The target is a DUF2155 domain-containing protein from Rhodobacterales, or possibly one domain of it. Its binding site is a group of strands with flanking loops.

Target sequence: MRILTLLFILFAQTALAQGSIKVTNGSGAILRTLDRLSGNVADFKVTNGEIITLGNISVLMKECRYPSQSIDIDAFAYLAISGQETEKVFFEGWMISSSPALSALEHPRYDVWVLKCIPYSKGNFMYQRTF

The binder, an antibody Fv, starts as: VH: QVQLQQSGAELVKPGASVKLSCKASGYKFDKYLIYWVKQRPGQGLEWIGEIGPIWFYRNFNEKFKSKATLTVDKSSSTAYMQLSSLTSEDSAVYYCTRGDYFDYWGQGTLVTVSA VL: DIQMTQSPASLSVSVGETVTITCRASENIDDEVAWYQQKQGKSPQLLVYASDNRADGVPSRFSGSGSGTQYSLKINSLQSEDFGSYYCQHYVSLRWTFGGGTKLEIK

Numbering is sequential along each chain. All structures and outcomes here come from prediction, with nothing measured in a laboratory. Each variant is built on and compared with the template, the best design so far.

Q: VH Ile54 rests against target Ser58 and Leu60. Is the p.Ile54Asp variant predicted to hold the target more tightly?

A: Seemingly not; its grip stays similar, and the template stands. In a shifted pose, aspartate hydrogen-bonds to target Ser58 and meets Gln84, perhaps balancing the lost nonpolar contact.

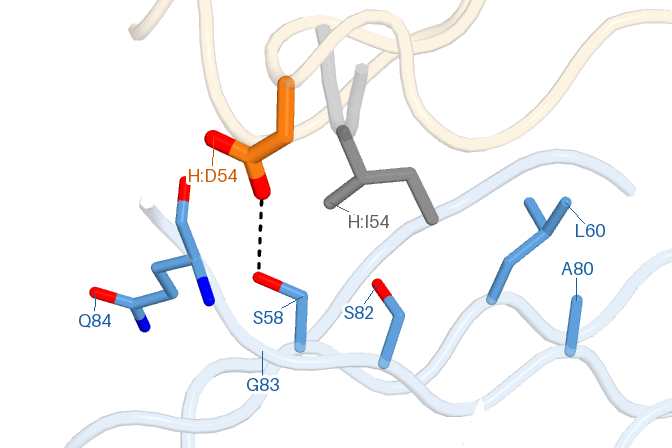
VH p.Ile54Asp near target Ser58, Leu60 and Gln84, with the old side chain gray, the new one orange and target residues blue. Each close-up shows one of several predicted models, with close polar atoms joined by dashes; the text follows the consensus of the predictions, so the two can differ.

Q: VH Tyr57 lies against target Leu60 and Lys62. Is the p.Tyr57Asp variant a poorer predicted binder than the template?

A: Yes, far poorer, and no reliable pose emerges. A short, charged side chain probably cannot cover the leucine and the lysine's hydrocarbon stem as a ring does.

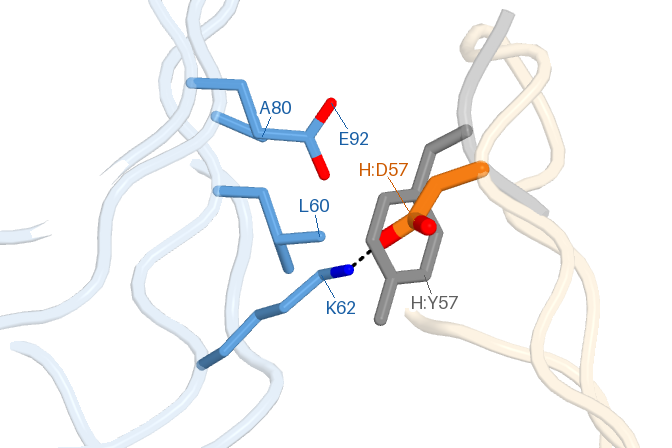
VH p.Tyr57Asp with target Leu60, Lys62, Ala80 and Glu92.

Q: How does predicted affinity change with VH p.Ile54Ser, replacing the isoleucine that contacts target Ser58 and Leu60?

A: It rises, and this variant becomes the template. Serine only grazes target Ser82, but the pose shifts, bringing VH Phe56 onto target Thr86 and VH Tyr57 onto target Ala80. A small residue without aspartate's charge may let the loop settle better.

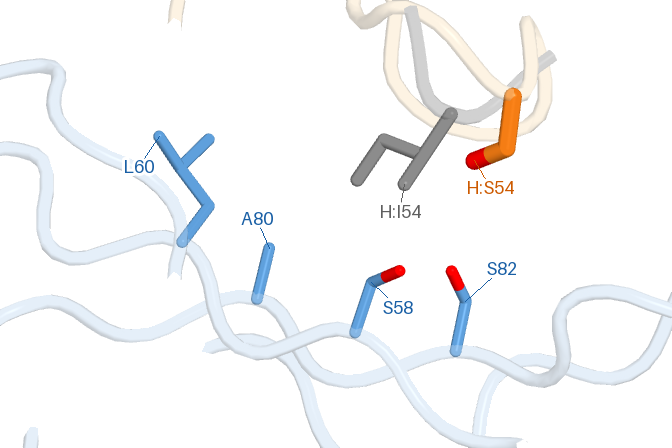
VH p.Ile54Ser with target Ser58, Leu60, Ala80 and Ser82.

Q: VH Asp30 brushes target Ile51 and Thr53. Could you say whether the binder is expected to attach better after p.Asp30Gly?

A: No, about as before, so the template is unchanged. Glycine still brushes target Ile51, suggesting that this peripheral side chain contributes little.

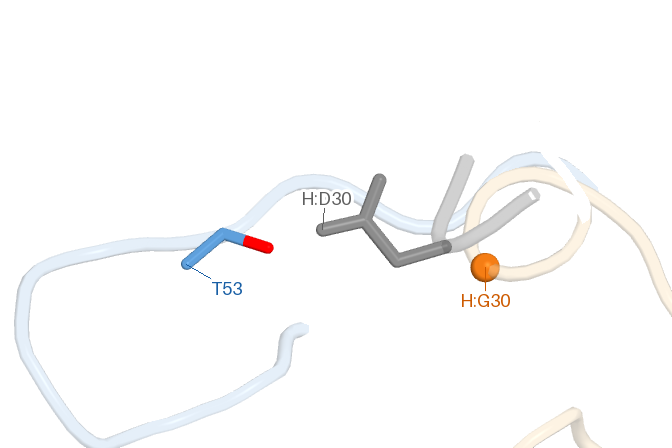
VH p.Asp30Gly beside target Thr53.

Q: VH Tyr32 lightly touches target Gly49, Glu50 and Ile51. Does p.Tyr32His compromise predicted binding?

A: No, it is about the same, and the template stays. Histidine settles against target Glu50, possibly offsetting the loss of VH Asp100's salt bridge to target Lys62.

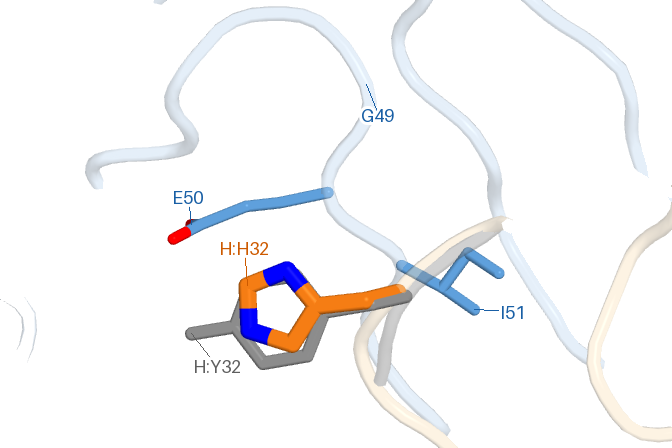
VH p.Tyr32His with target Gly49, Glu50 and Ile51.

Q: VH Lys31 forms a salt bridge with target Glu50 and a backbone hydrogen bond with Ile51, while VH Arg58 has no lasting contact. After p.Lys31Ile and p.Arg58Leu, is modelled binding more or less avid?

A: Less avid, it seems, and both are dropped. Ile31 keeps the backbone bond but cannot pair with the acid, and Leu58 makes no lasting contact either. The missing salt bridge is a plausible cause, though neither replacement is tested alone.

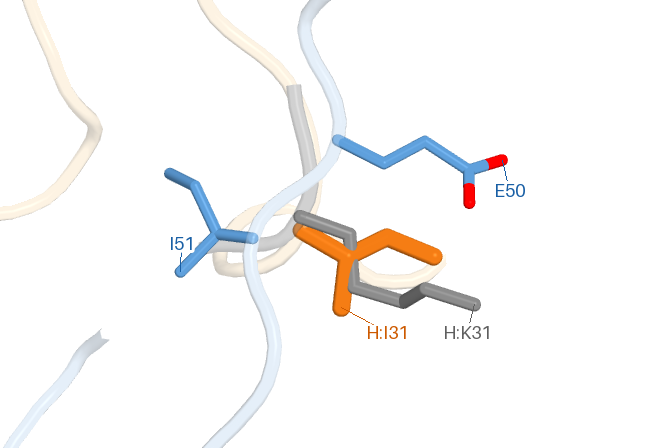
VH p.Lys31Ile with target Glu50 and Ile51.

Q: VH Tyr35 hydrogen-bonds to target Lys62. Is the p.Tyr35Trp variant predicted to grip more tightly?

A: Seemingly not; its grip loosens, and it is set aside. Tryptophan finds no stable contact, the pose moves, and VH Asp100 loses its salt bridge to target Lys62. The larger ring may fit poorly here.

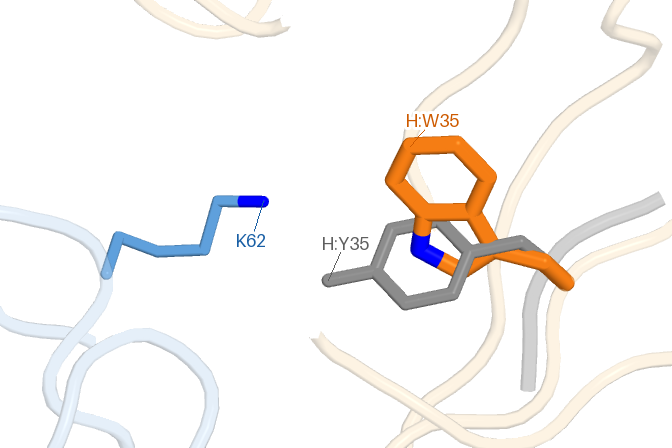
VH p.Tyr35Trp near target Lys62.

Q: VH p.Tyr35Gln replaces the same partner of target Lys62, and VL p.Tyr91Asn replaces a residue without stable contacts. Is this variant a poorer predicted binder?

A: No, an equivalent one, and the template remains. VH Gln35 loses the hydrogen bond, VL Asn91 grazes target Glu63, and VH Asp100 gains contacts with target Gly49 and Lys62. The bond appears dispensable here, hinting that tryptophan's trouble is bulk.

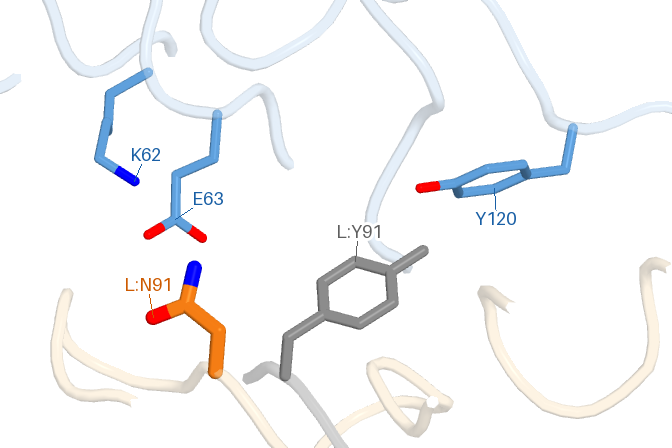
VL p.Tyr91Asn with target Lys62, Glu63 and Tyr120.

Q: VH Tyr101 leans on target Tyr120 and hydrogen-bonds to it. What happens to predicted affinity with p.Tyr101Arg?

A: It rises, making this the new template. The pose shifts and arginine has no persistent target partner, so the contacts leave the gain unexplained.

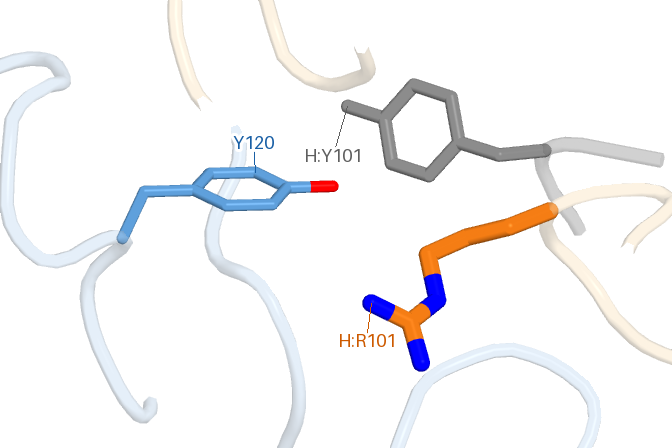
VH p.Tyr101Arg near target Tyr120.

Q: VH Leu33 sits against target Leu60. Would you expect the binder to attach better after p.Leu33Asp?

A: No, it is predicted to attach far less well, with no dependable pose. Burying a carboxylate against leucine probably costs its surrounding water and offers little in return.

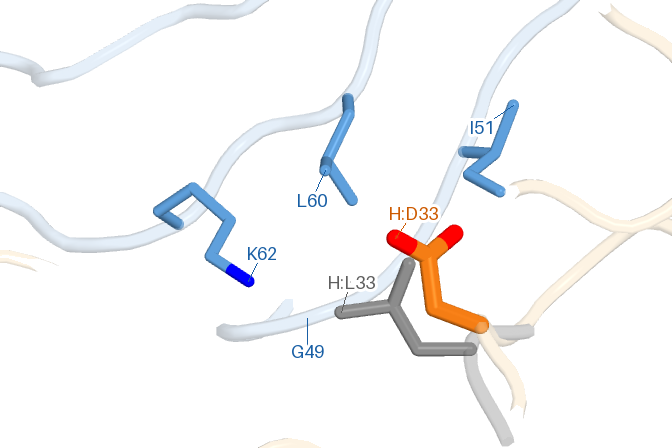
VH p.Leu33Asp with target Gly49, Ile51, Leu60 and Lys62.

Q: VH Tyr32 skims target Gly49 and Ile51, and VH Trp55 now lacks a stable contact. Do p.Tyr32Glu and p.Trp55Ile together compromise predicted binding?

A: They don't; they strengthen it, and both enter the template. Glu32 skims the same residues, while Ile55 nestles against target Ile51, Ser58, Val59, Leu60 and Ala80. VH Ser54 and Phe56 gain backbone hydrogen bonds with target Ser58 and Ser82, respectively. Filling this largely nonpolar patch may explain the gain, although the replacements are never separated.

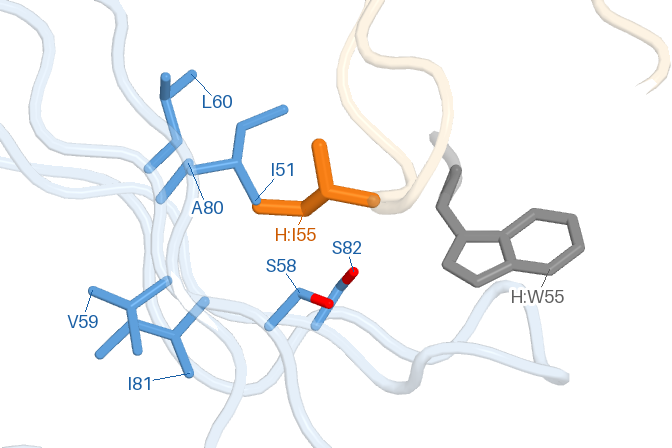
VH p.Trp55Ile with target Ile51, Ser58, Val59, Leu60 and Ala80.

Q: VL Tyr91 now touches target Lys62 and Glu63, hydrogen-bonding to the latter. After p.Tyr91Asn alone, is modelled binding more or less avid?

A: Apparently neither, so the template keeps tyrosine. Asparagine loses these contacts, but VL Ser93 gains a backbone hydrogen bond with target Glu63, which may compensate.

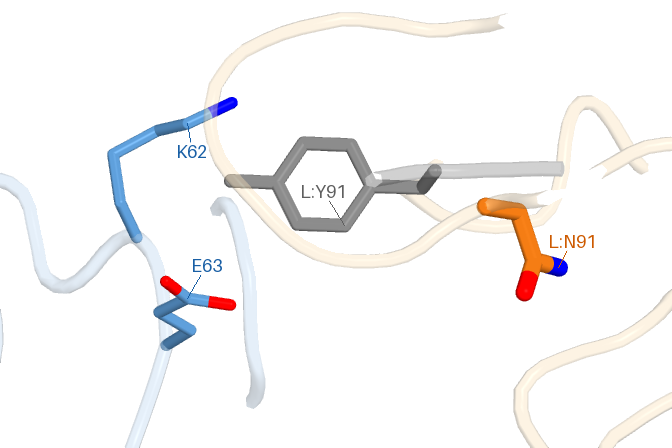
VL p.Tyr91Asn with target Lys62 and Glu63.

Q: VH Asp100 rests on target Asn48. Does the p.Asp100Glu variant hold on more tightly in the prediction?

A: Seemingly not; its grip stays similar, and aspartate is retained. The longer acid adds a hydrogen bond to target Gly49's backbone and a salt bridge to Lys62. Such polar contacts may merely repay the cost of displacing water.

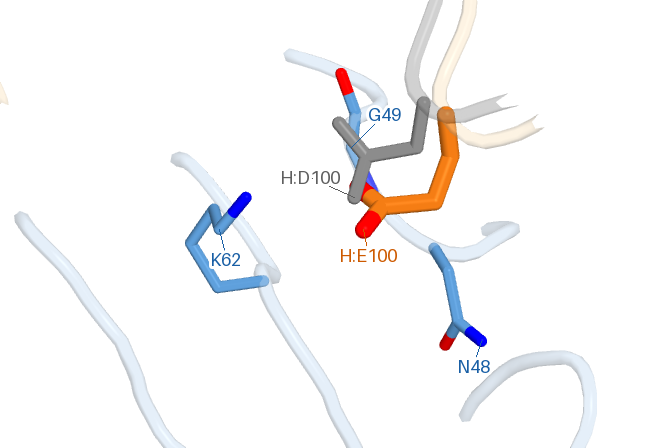
VH p.Asp100Glu with target Asn48, Gly49 and Lys62.

Q: VH Tyr57 now covers target Leu60, Lys62 and Glu92. Is the p.Tyr57Lys variant a poorer predicted binder than the template?

A: Yes, much poorer. Lysine forms a salt bridge with target Glu92 but leaves Leu60 and Lys62. With aspartate also faring badly, the ring's broad, uncharged surface seems to be what matters.

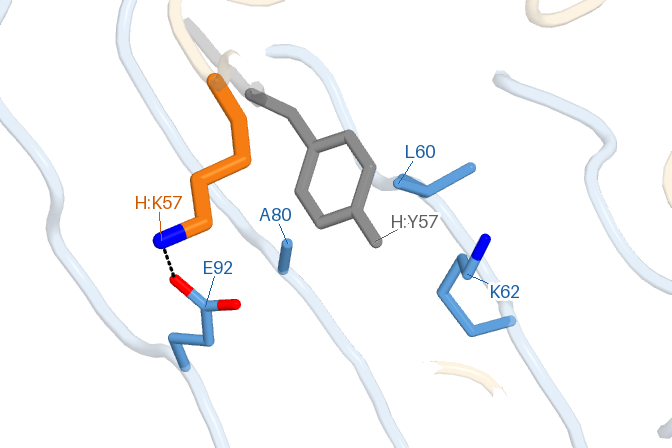
VH p.Tyr57Lys with target Leu60, Lys62, Ala80 and Glu92.

Q: VL Asn53 grazes target Tyr120 and Ser121, and VL Leu94 contacts target Tyr78. How does predicted affinity respond to p.Asn53Tyr with p.Leu94Phe?

A: It holds steady, and neither is kept. Tyr53 lies against target Tyr120, and Phe94 spans target Lys62, Glu63 and Tyr78. However, VL Tyr91 loses target Glu63 while VL Glu32 nears that like charge, so gains and losses may cancel.

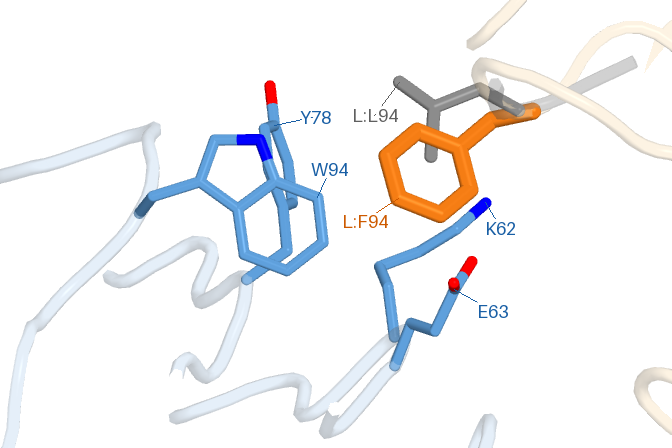
VL p.Leu94Phe with target Lys62, Glu63, Tyr78 and Trp94.

Q: VH Tyr57 contacts target Leu60, Lys62 and Glu92, and VL Tyr91 contacts target Lys62 and Glu63. Is the binder expected to attach better after VH p.Tyr57Arg and VL p.Tyr91Phe?

A: No, far less well, and the template stands. VH Arg57 keeps target Leu60 and pairs with Glu92, while VL Phe91 has no steady partner. Earlier variants make position 57 the likelier cause, though this pair cannot prove it.

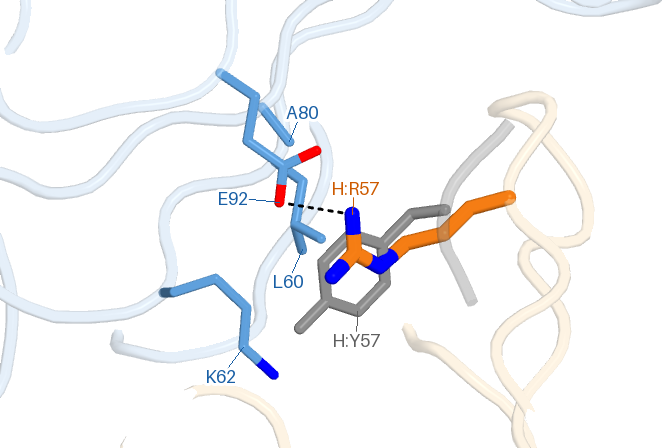
VH p.Tyr57Arg with target Leu60, Lys62, Ala80 and Glu92.

The best design overall carries VH p.Tyr32Glu, p.Ile54Ser, p.Trp55Ile and p.Tyr101Arg. It has a confidently modelled interface and is predicted to bind far better than the start.

Final sequence: VH: QVQLQQSGAELVKPGASVKLSCKASGYKFDKELIYWVKQRPGQGLEWIGEIGPSIFYRNFNEKFKSKATLTVDKSSSTAYMQLSSLTSEDSAVYYCTRGDRFDYWGQGTLVTVSA VL: DIQMTQSPASLSVSVGETVTITCRASENIDDEVAWYQQKQGKSPQLLVYASDNRADGVPSRFSGSGSGTQYSLKINSLQSEDFGSYYCQHYVSLRWTFGGGTKLEIK

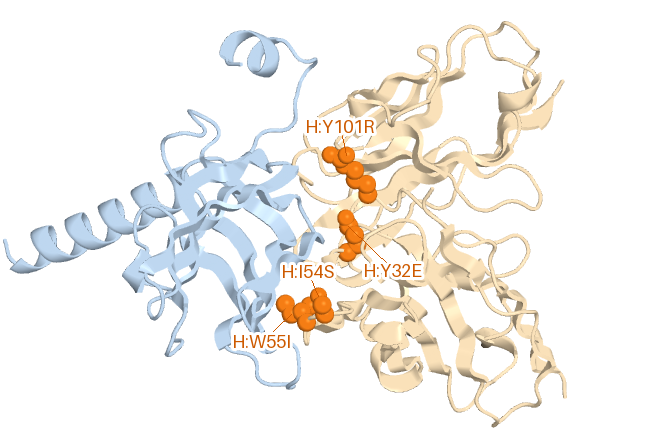
The whole final complex, with the target pale blue, the binder pale orange and side chains differing from the start as orange spheres.

The predictions favor covering the patch around target Leu60 with uncharged side chains: leucine at VH 33, tyrosine at VH 57 and, probably, isoleucine at VH 55, beside a small serine at VH 54. Around this patch, the best model pairs VH Lys31 with target Glu50, VH Glu50 with target Lys62, and VL Asp52 with target Lys122, though none of these pairs is tested alone. Arginine is preferred to tyrosine at VH 101 for unclear reasons, while VH 30, 32 and 100 and VL 91 appear to tolerate the replacements tried.

The predictions argue against aspartate at VH 33, tryptophan at VH 35, and a charged residue at VH 57, even one that forms a salt bridge.